A tyrosine at the start of a helix is the landmark of this site, and the starting binder gathers side chains from its second and third helices around it. The target is a HEAT repeat domain-containing protein from Bacteroidota, possibly a single domain of it, and its partner is a 73-residue minibinder.

Target sequence: MKTINQIIKELIPPADYQHRNGFSNEHLVLNLTDQDKREVEKRLIEMLETKDDELIGETLAILKSTDSLTSLNKRLNSAKSATSKIIWASYINEVKGGDTEMKDLALKEFDNVKDKYSRITIFHYLSQFQDSRIKEKIRSYIDHSDYLTAYNARTALGIDTQEIVTRERNKDKNWWEFWKK

Starting binder: MSKKYTREEQKEIRKKAREILKELKKELKEEGLFELLKNVERLVRIVDKNPSEDGPLNLLIIYKEAMEEAKSR

All structures and binding effects here are computed, not measured. Each variant is built on the best design so far, called the reference, and compared with it.

## Variant 1: the second helix

Leu36Val + Asn39Glu + Arg42Ser alters one face of helix 2. Binder Leu36 and Asn39 rest against target Tyr117, and Asn39 hydrogen-bonds to target Ser118. Arg42 forms a salt bridge with the target's Glu54 and lies across its Ile87 and Thr121.

Computationally, this binder compares very unfavorably with the reference. Val36 loses contact, Ser42 only grazes Thr121, Glu39 sits near the target's negative Asp115, and the pose shifts. The lost salt bridge, reduced packing and charge repulsion could all contribute.

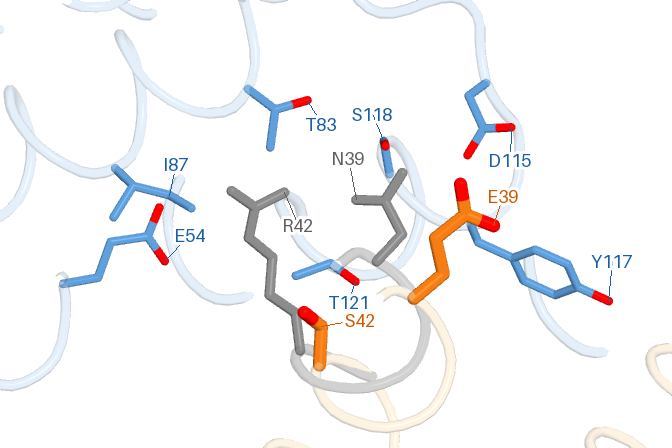
Asn39Glu and Arg42Ser, with old side chains in gray, new ones in orange, and target residues including Glu54, Asp115 and Tyr117 in blue. Throughout, dashed lines are the polar contacts of just the one model drawn; some don't hold up in repeat predictions, and the text doesn't count them.

## Variant 2: positions 39 and 62

Asn39Tyr + Ile62Leu replaces the same asparagine and an isoleucine that touches target Leu148.

The predicted binding verdict: worsened. Both new residues meet target Tyr117, and the Ser118 hydrogen bond survives. However, the binder shifts, and its Lys49 loses a salt bridge to target Glu58. Crowding around Tyr117 may be responsible.

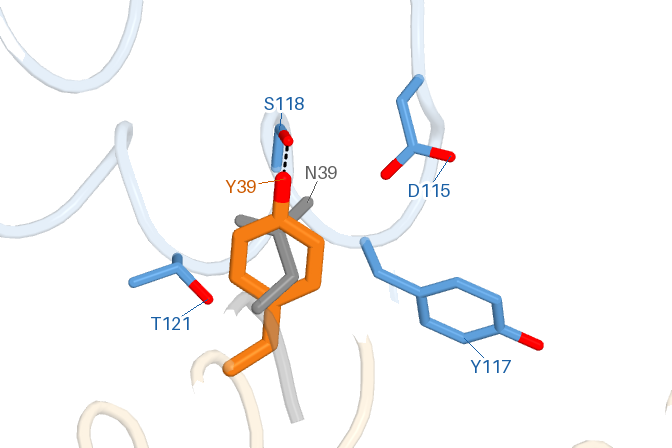
Asn39Tyr beside target Asp115, Tyr117, Ser118 and Thr121.

## Variant 3: a loop glutamate

Glu53Phe changes a loop residue that only brushes target Arg169.

Our model suggests that this hinders recognition of the target. Phe53 finds no lasting partner, the pose moves, and binder Glu65 and Glu69 lose interactions with target Tyr117. The local contacts do not explain that movement.

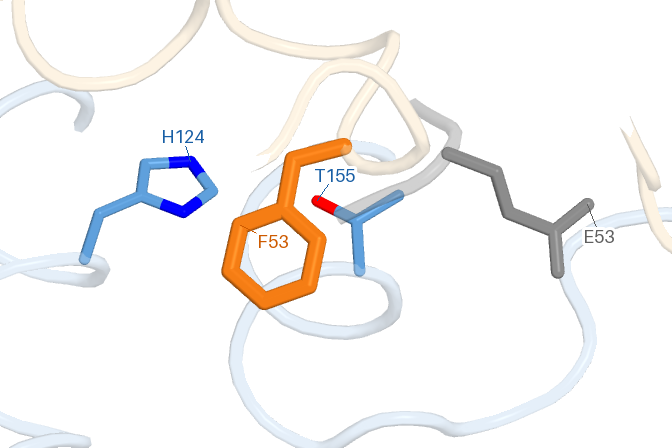
Glu53Phe with target His124 and Thr155, the old binder overlaid on the new pose.

## Variant 4: positions 5 and 54

In Tyr5Phe + Asp54Glu, the outgoing loop tyrosine hardly reaches target Arg169. The aspartate, on helix 3, pairs with that arginine, hydrogen-bonds to target Tyr151 and touches target Val165.

With these mutations, the binder is predicted to bind more tightly, and it becomes the reference. Phe5 settles against target Trp176, while the new glutamate keeps the Tyr151 and Val165 contacts without the salt bridge. Aromatic packing is a plausible source of the gain, though neither mutation is tested alone.

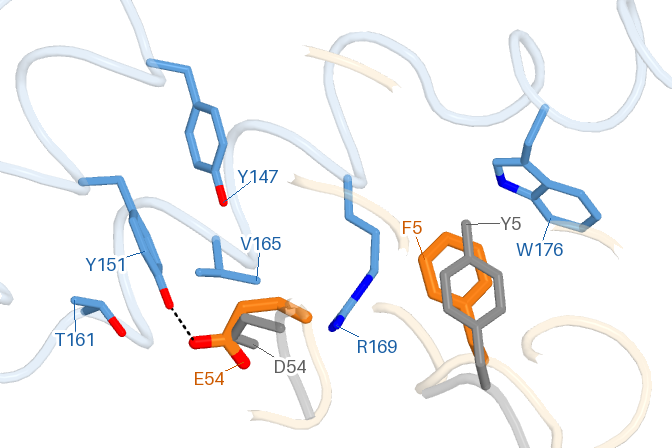
Tyr5Phe and Asp54Glu with target Tyr151, Val165, Arg169 and Trp176.

## Variant 5: one methyl group

Ile13Val trims a helix 1 residue that leans on target Trp179.

The substitution is about neutral for predicted affinity and is not kept. Valine still reaches Trp179, so the extra methyl group seems dispensable.

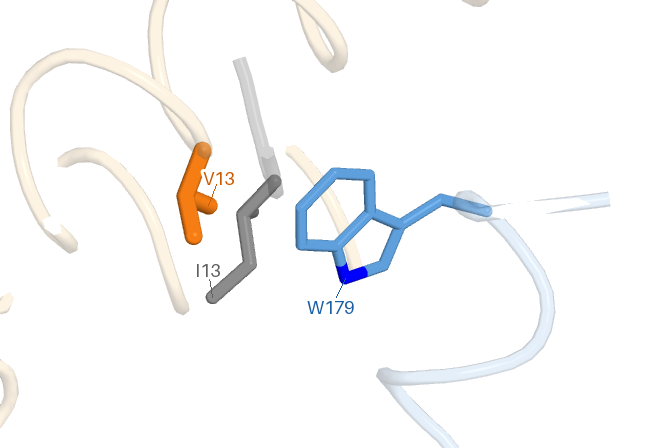
Ile13Val next to target Trp179.

## Variant 6: around Tyr117

Asn39Ser + Ile62Trp + Glu65Val changes the binder's partners for target Ser118 and Leu148, plus a glutamate that forms a salt bridge with target Lys116.

In the computation, this variant binds far less favorably than the reference. Ser39 preserves the hydrogen bond and Trp62 touches target Tyr117 and Leu148, but Val65 cannot pair with lysine. Binder Leu43 also leaves target Ile120. The missing charge or the tryptophan's bulk could account for the drop.

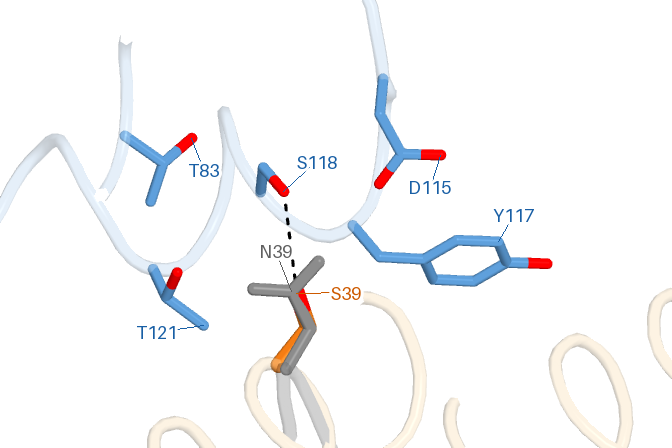
Asn39Ser among target Asp115, Tyr117, Ser118 and Thr121.

## Variant 7: leucine to tyrosine

Leu57Tyr puts a ring on helix 3, where leucine contacts target Trp175.

The computed binding verdict: improved, so Tyr57 joins the reference. It retains Trp175 and also reaches target Glu168. Its broader surface probably covers this target helix more fully, outweighing contacts lost by binder Glu12 and Ala66.

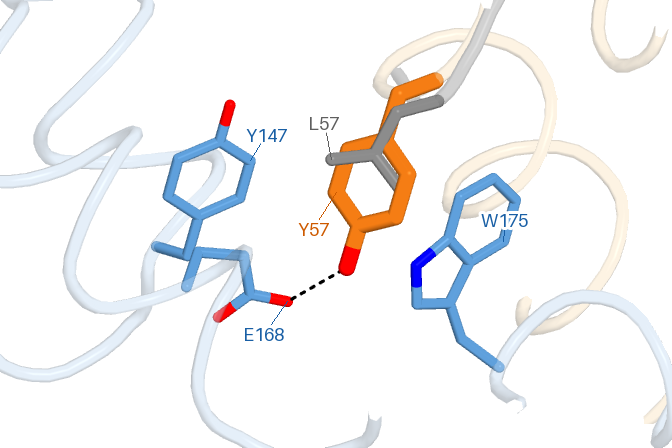
Leu57Tyr with target Tyr147, Glu168 and Trp175.

## Variant 8: two lysines

Lys16Arg + Lys64Phe replaces lysines lying against the target's aromatic tail, at Trp179 and Phe178 respectively.

Our model suggests that the pair hinders recognition. Arg16 stays on Trp179, while Phe64 meets target Trp175 instead. Binder Glu69 also comes close to target Asp115, which may add repulsion, but the contacts offer no clear cause.

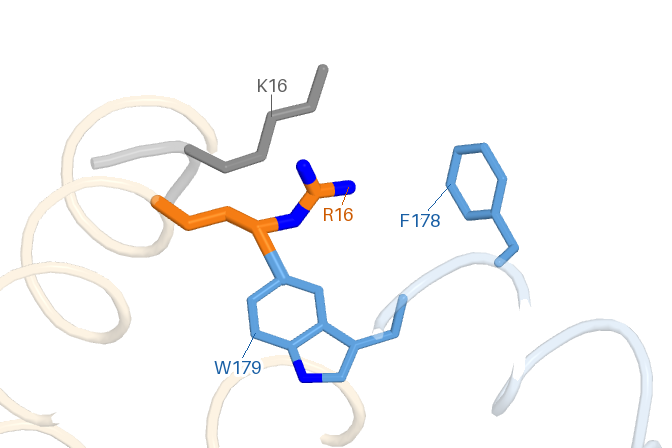
Lys16Arg near target Phe178 and Trp179, with the old binder superimposed on the new pose.

## Variant 9: the first two helices

Lys16Tyr + Lys25Arg + Asn39Phe revisits the lysine on target Trp179 and the asparagine bonded to target Ser118. Binder Lys25 only skims the target's Gln18 and Asn21.

With these changes, the modelled binder appears to bind much less tightly. Tyr16 keeps Trp179, and Arg25 hydrogen-bonds to the backbone of target Asp16. Phe39 still touches target Tyr117 but has no polar group for Ser118, which may be part of the cost.

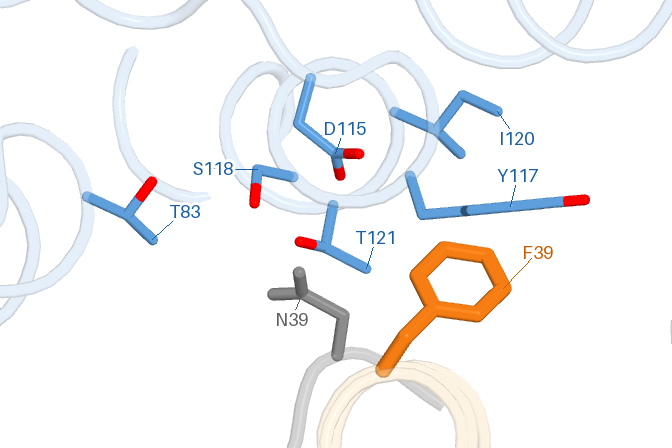
Asn39Phe with target Tyr117, Ser118, Ile120 and Thr121.

## Variant 10: moving a charge

Glu54Ala + Tyr57Glu moves an acidic side chain one turn along helix 3. In the reference, binder Glu54 hydrogen-bonds to target Tyr151 and Thr161, and Tyr57 covers target Glu168 and Trp175.

The substitutions sharply reduce predicted affinity. Ala54 gives up the hydrogen bonds, and Glu57 trades the ring's contacts for a salt bridge with target Arg169. That new pairing apparently cannot repay the losses.

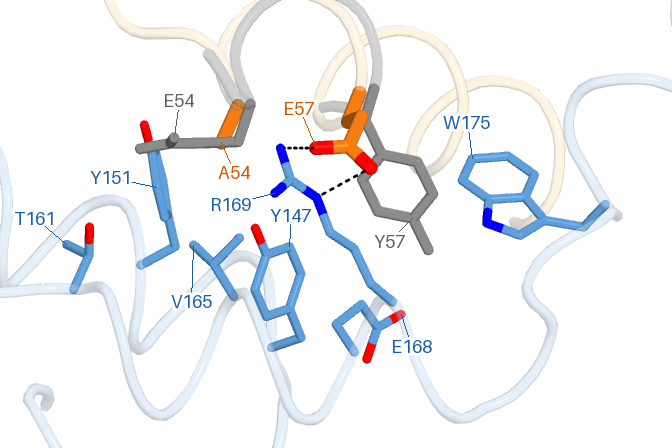
Glu54Ala and Tyr57Glu with target Tyr151, Thr161, Glu168, Arg169 and Trp175.

## Variant 11: positions 30, 54 and 63

Glu30Lys + Glu54Asp + Tyr63Phe shortens the acid bonded to target Tyr151 and Thr161, and changes two residues with no stable target contact.

Computationally, this binder compares favorably with the reference, and all three mutations carry forward. Asp54 keeps the hydrogen bonds, while Lys30 and Phe63 remain off the interface. Binder Tyr57, Lys64 and Glu65 gain packing as Ile46 and Asn58 lose some. The helices may be seated a little differently, but no single mutation can be credited.

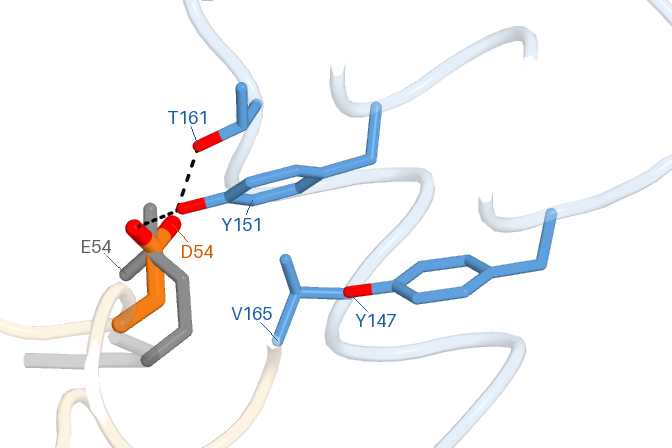
Glu54Asp beside target Tyr147, Tyr151, Thr161 and Val165.

## Variant 12: proline and glycine

Leu36Pro + Tyr57Gly replaces the leucine on target Tyr117 and the tyrosine that now spans target Val165, Glu168, Arg169 and Trp176.

The predicted binding verdict: much worse. Pro36 loses touch with the target, Gly57 scarcely meets target Trp175, and binder Asp54 loses its hydrogen bond to target Tyr151. Besides removing packing surface, proline and glycine both tend to destabilize helices, which probably compounds the damage.

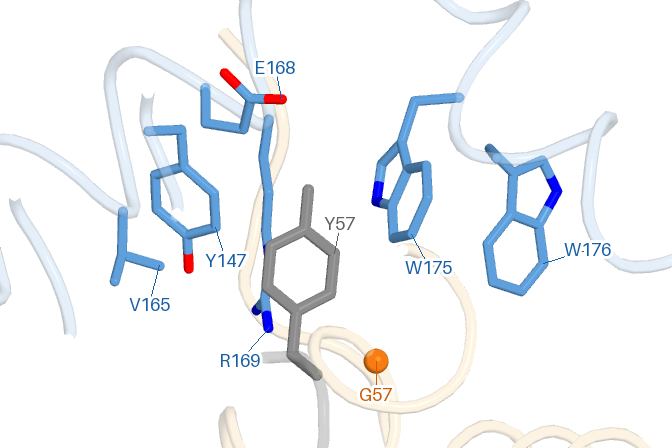
Tyr57Gly with target Val165, Glu168, Arg169, Trp175 and Trp176.

## Variant 13: a charge reversal

In Arg18Lys + Lys64Glu, the original arginine makes only glancing contact with target His19. Lys64 forms a salt bridge with the target's Asp172 and rests on its Trp175.

Our model suggests that recognition is essentially unaffected, and the reference stays. Lys18 has no steady partner, while Glu64 hydrogen-bonds to target Trp179. That bond and new contacts from binder Lys4 may offset the lost salt bridge.

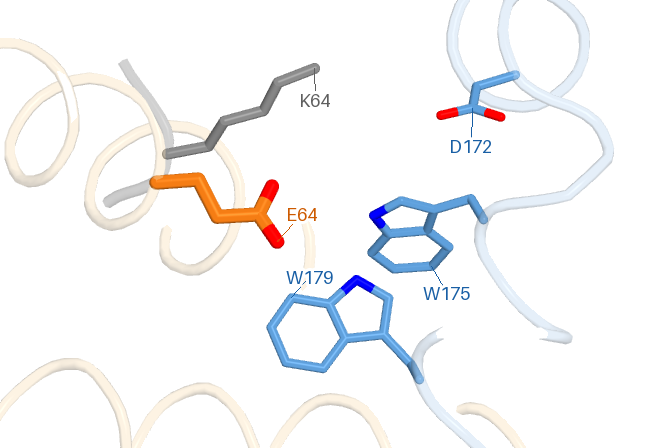
Lys64Glu with target Asp172, Trp175 and Trp179.

## Variant 14: arginine to glycine

Arg42Gly removes the helix 2 side chain that pairs with the target's Glu54 and lies over its Ile87 and Thr121.

With this mutation alone, the binder is expected to bind far less tightly. Gly42 makes no lasting contact, and interactions along helix 3 rearrange. The arginine's charge and reach likely both matter, as the earlier serine variant also suggests, although glycine may additionally loosen the helix.

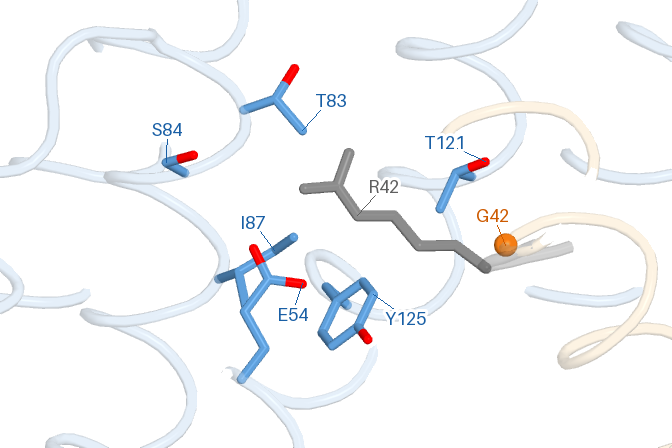
Arg42Gly with target Glu54, Ile87 and Thr121.

## Variant 15: across the interface

Phe5Ile + Asn39Glu + Ile61Lys changes the ring on target Arg169 and Trp176, the asparagine at target Ser118, and an isoleucine nestled among target Tyr147, Leu148 and Trp175.

These substitutions greatly reduce predicted affinity. Ile5 keeps only Trp176, Glu39 hydrogen-bonds to target Ser118 and Thr121, and Lys61 leaves Leu148 while forming salt bridges with target Glu168 and Asp172. Hydrogen bonds to target Tyr117 and Tyr151 disappear elsewhere. Stripping water from the new charges may cost more than their pairings return.

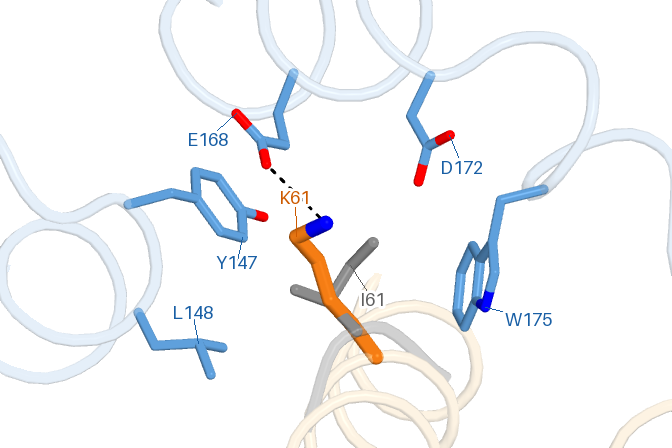
Ile61Lys among target Tyr147, Leu148, Glu168, Asp172 and Trp175.

## What this target wants

The best design is variant 11, predicted to bind far better than the start. It carries Tyr5Phe + Glu30Lys + Leu57Tyr + Tyr63Phe, with position 54 back at aspartate.

Final binder: MSKKFTREEQKEIRKKAREILKELKKELKKEGLFELLKNVERLVRIVDKNPSEDGPYNLLIIFKEAMEEAKSR

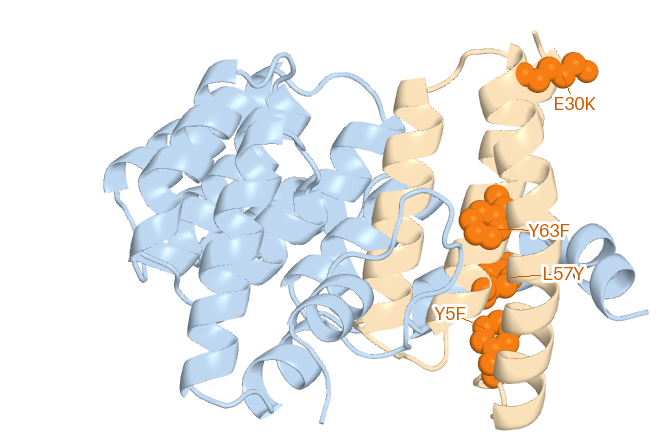
The final complex, with the target in pale blue, the binder in pale orange, and side chains that differ from the start as orange spheres.

On binder helix 2, the predictions favor long, positive side chains: Arg42 for target Glu54, with Arg45 and Lys49, neither of them varied, facing target Glu58. Around target Tyr117, they favor hydrophobic Leu36, a neutral, polar Asn39 that bonds to target Ser118, and Glu65 paired with target Lys116. Every replacement of these three fares worse, though always alongside other mutations.

Toward the target's C-terminal end, the predictions favor aromatic and hydrophobic packing from the binder: most clearly Tyr57, and probably Phe5 and Ile61. Binder position 54 suits an acid of either length that can hydrogen-bond to target Tyr151 and Thr161, while positions 13 and 64 allow some latitude.

The same predictions argue against shrinking Arg42 or Tyr57, putting glycine or proline into the contact helices, crowding Tyr117, and trading hydrophobic packing for charge, even when a new salt bridge forms.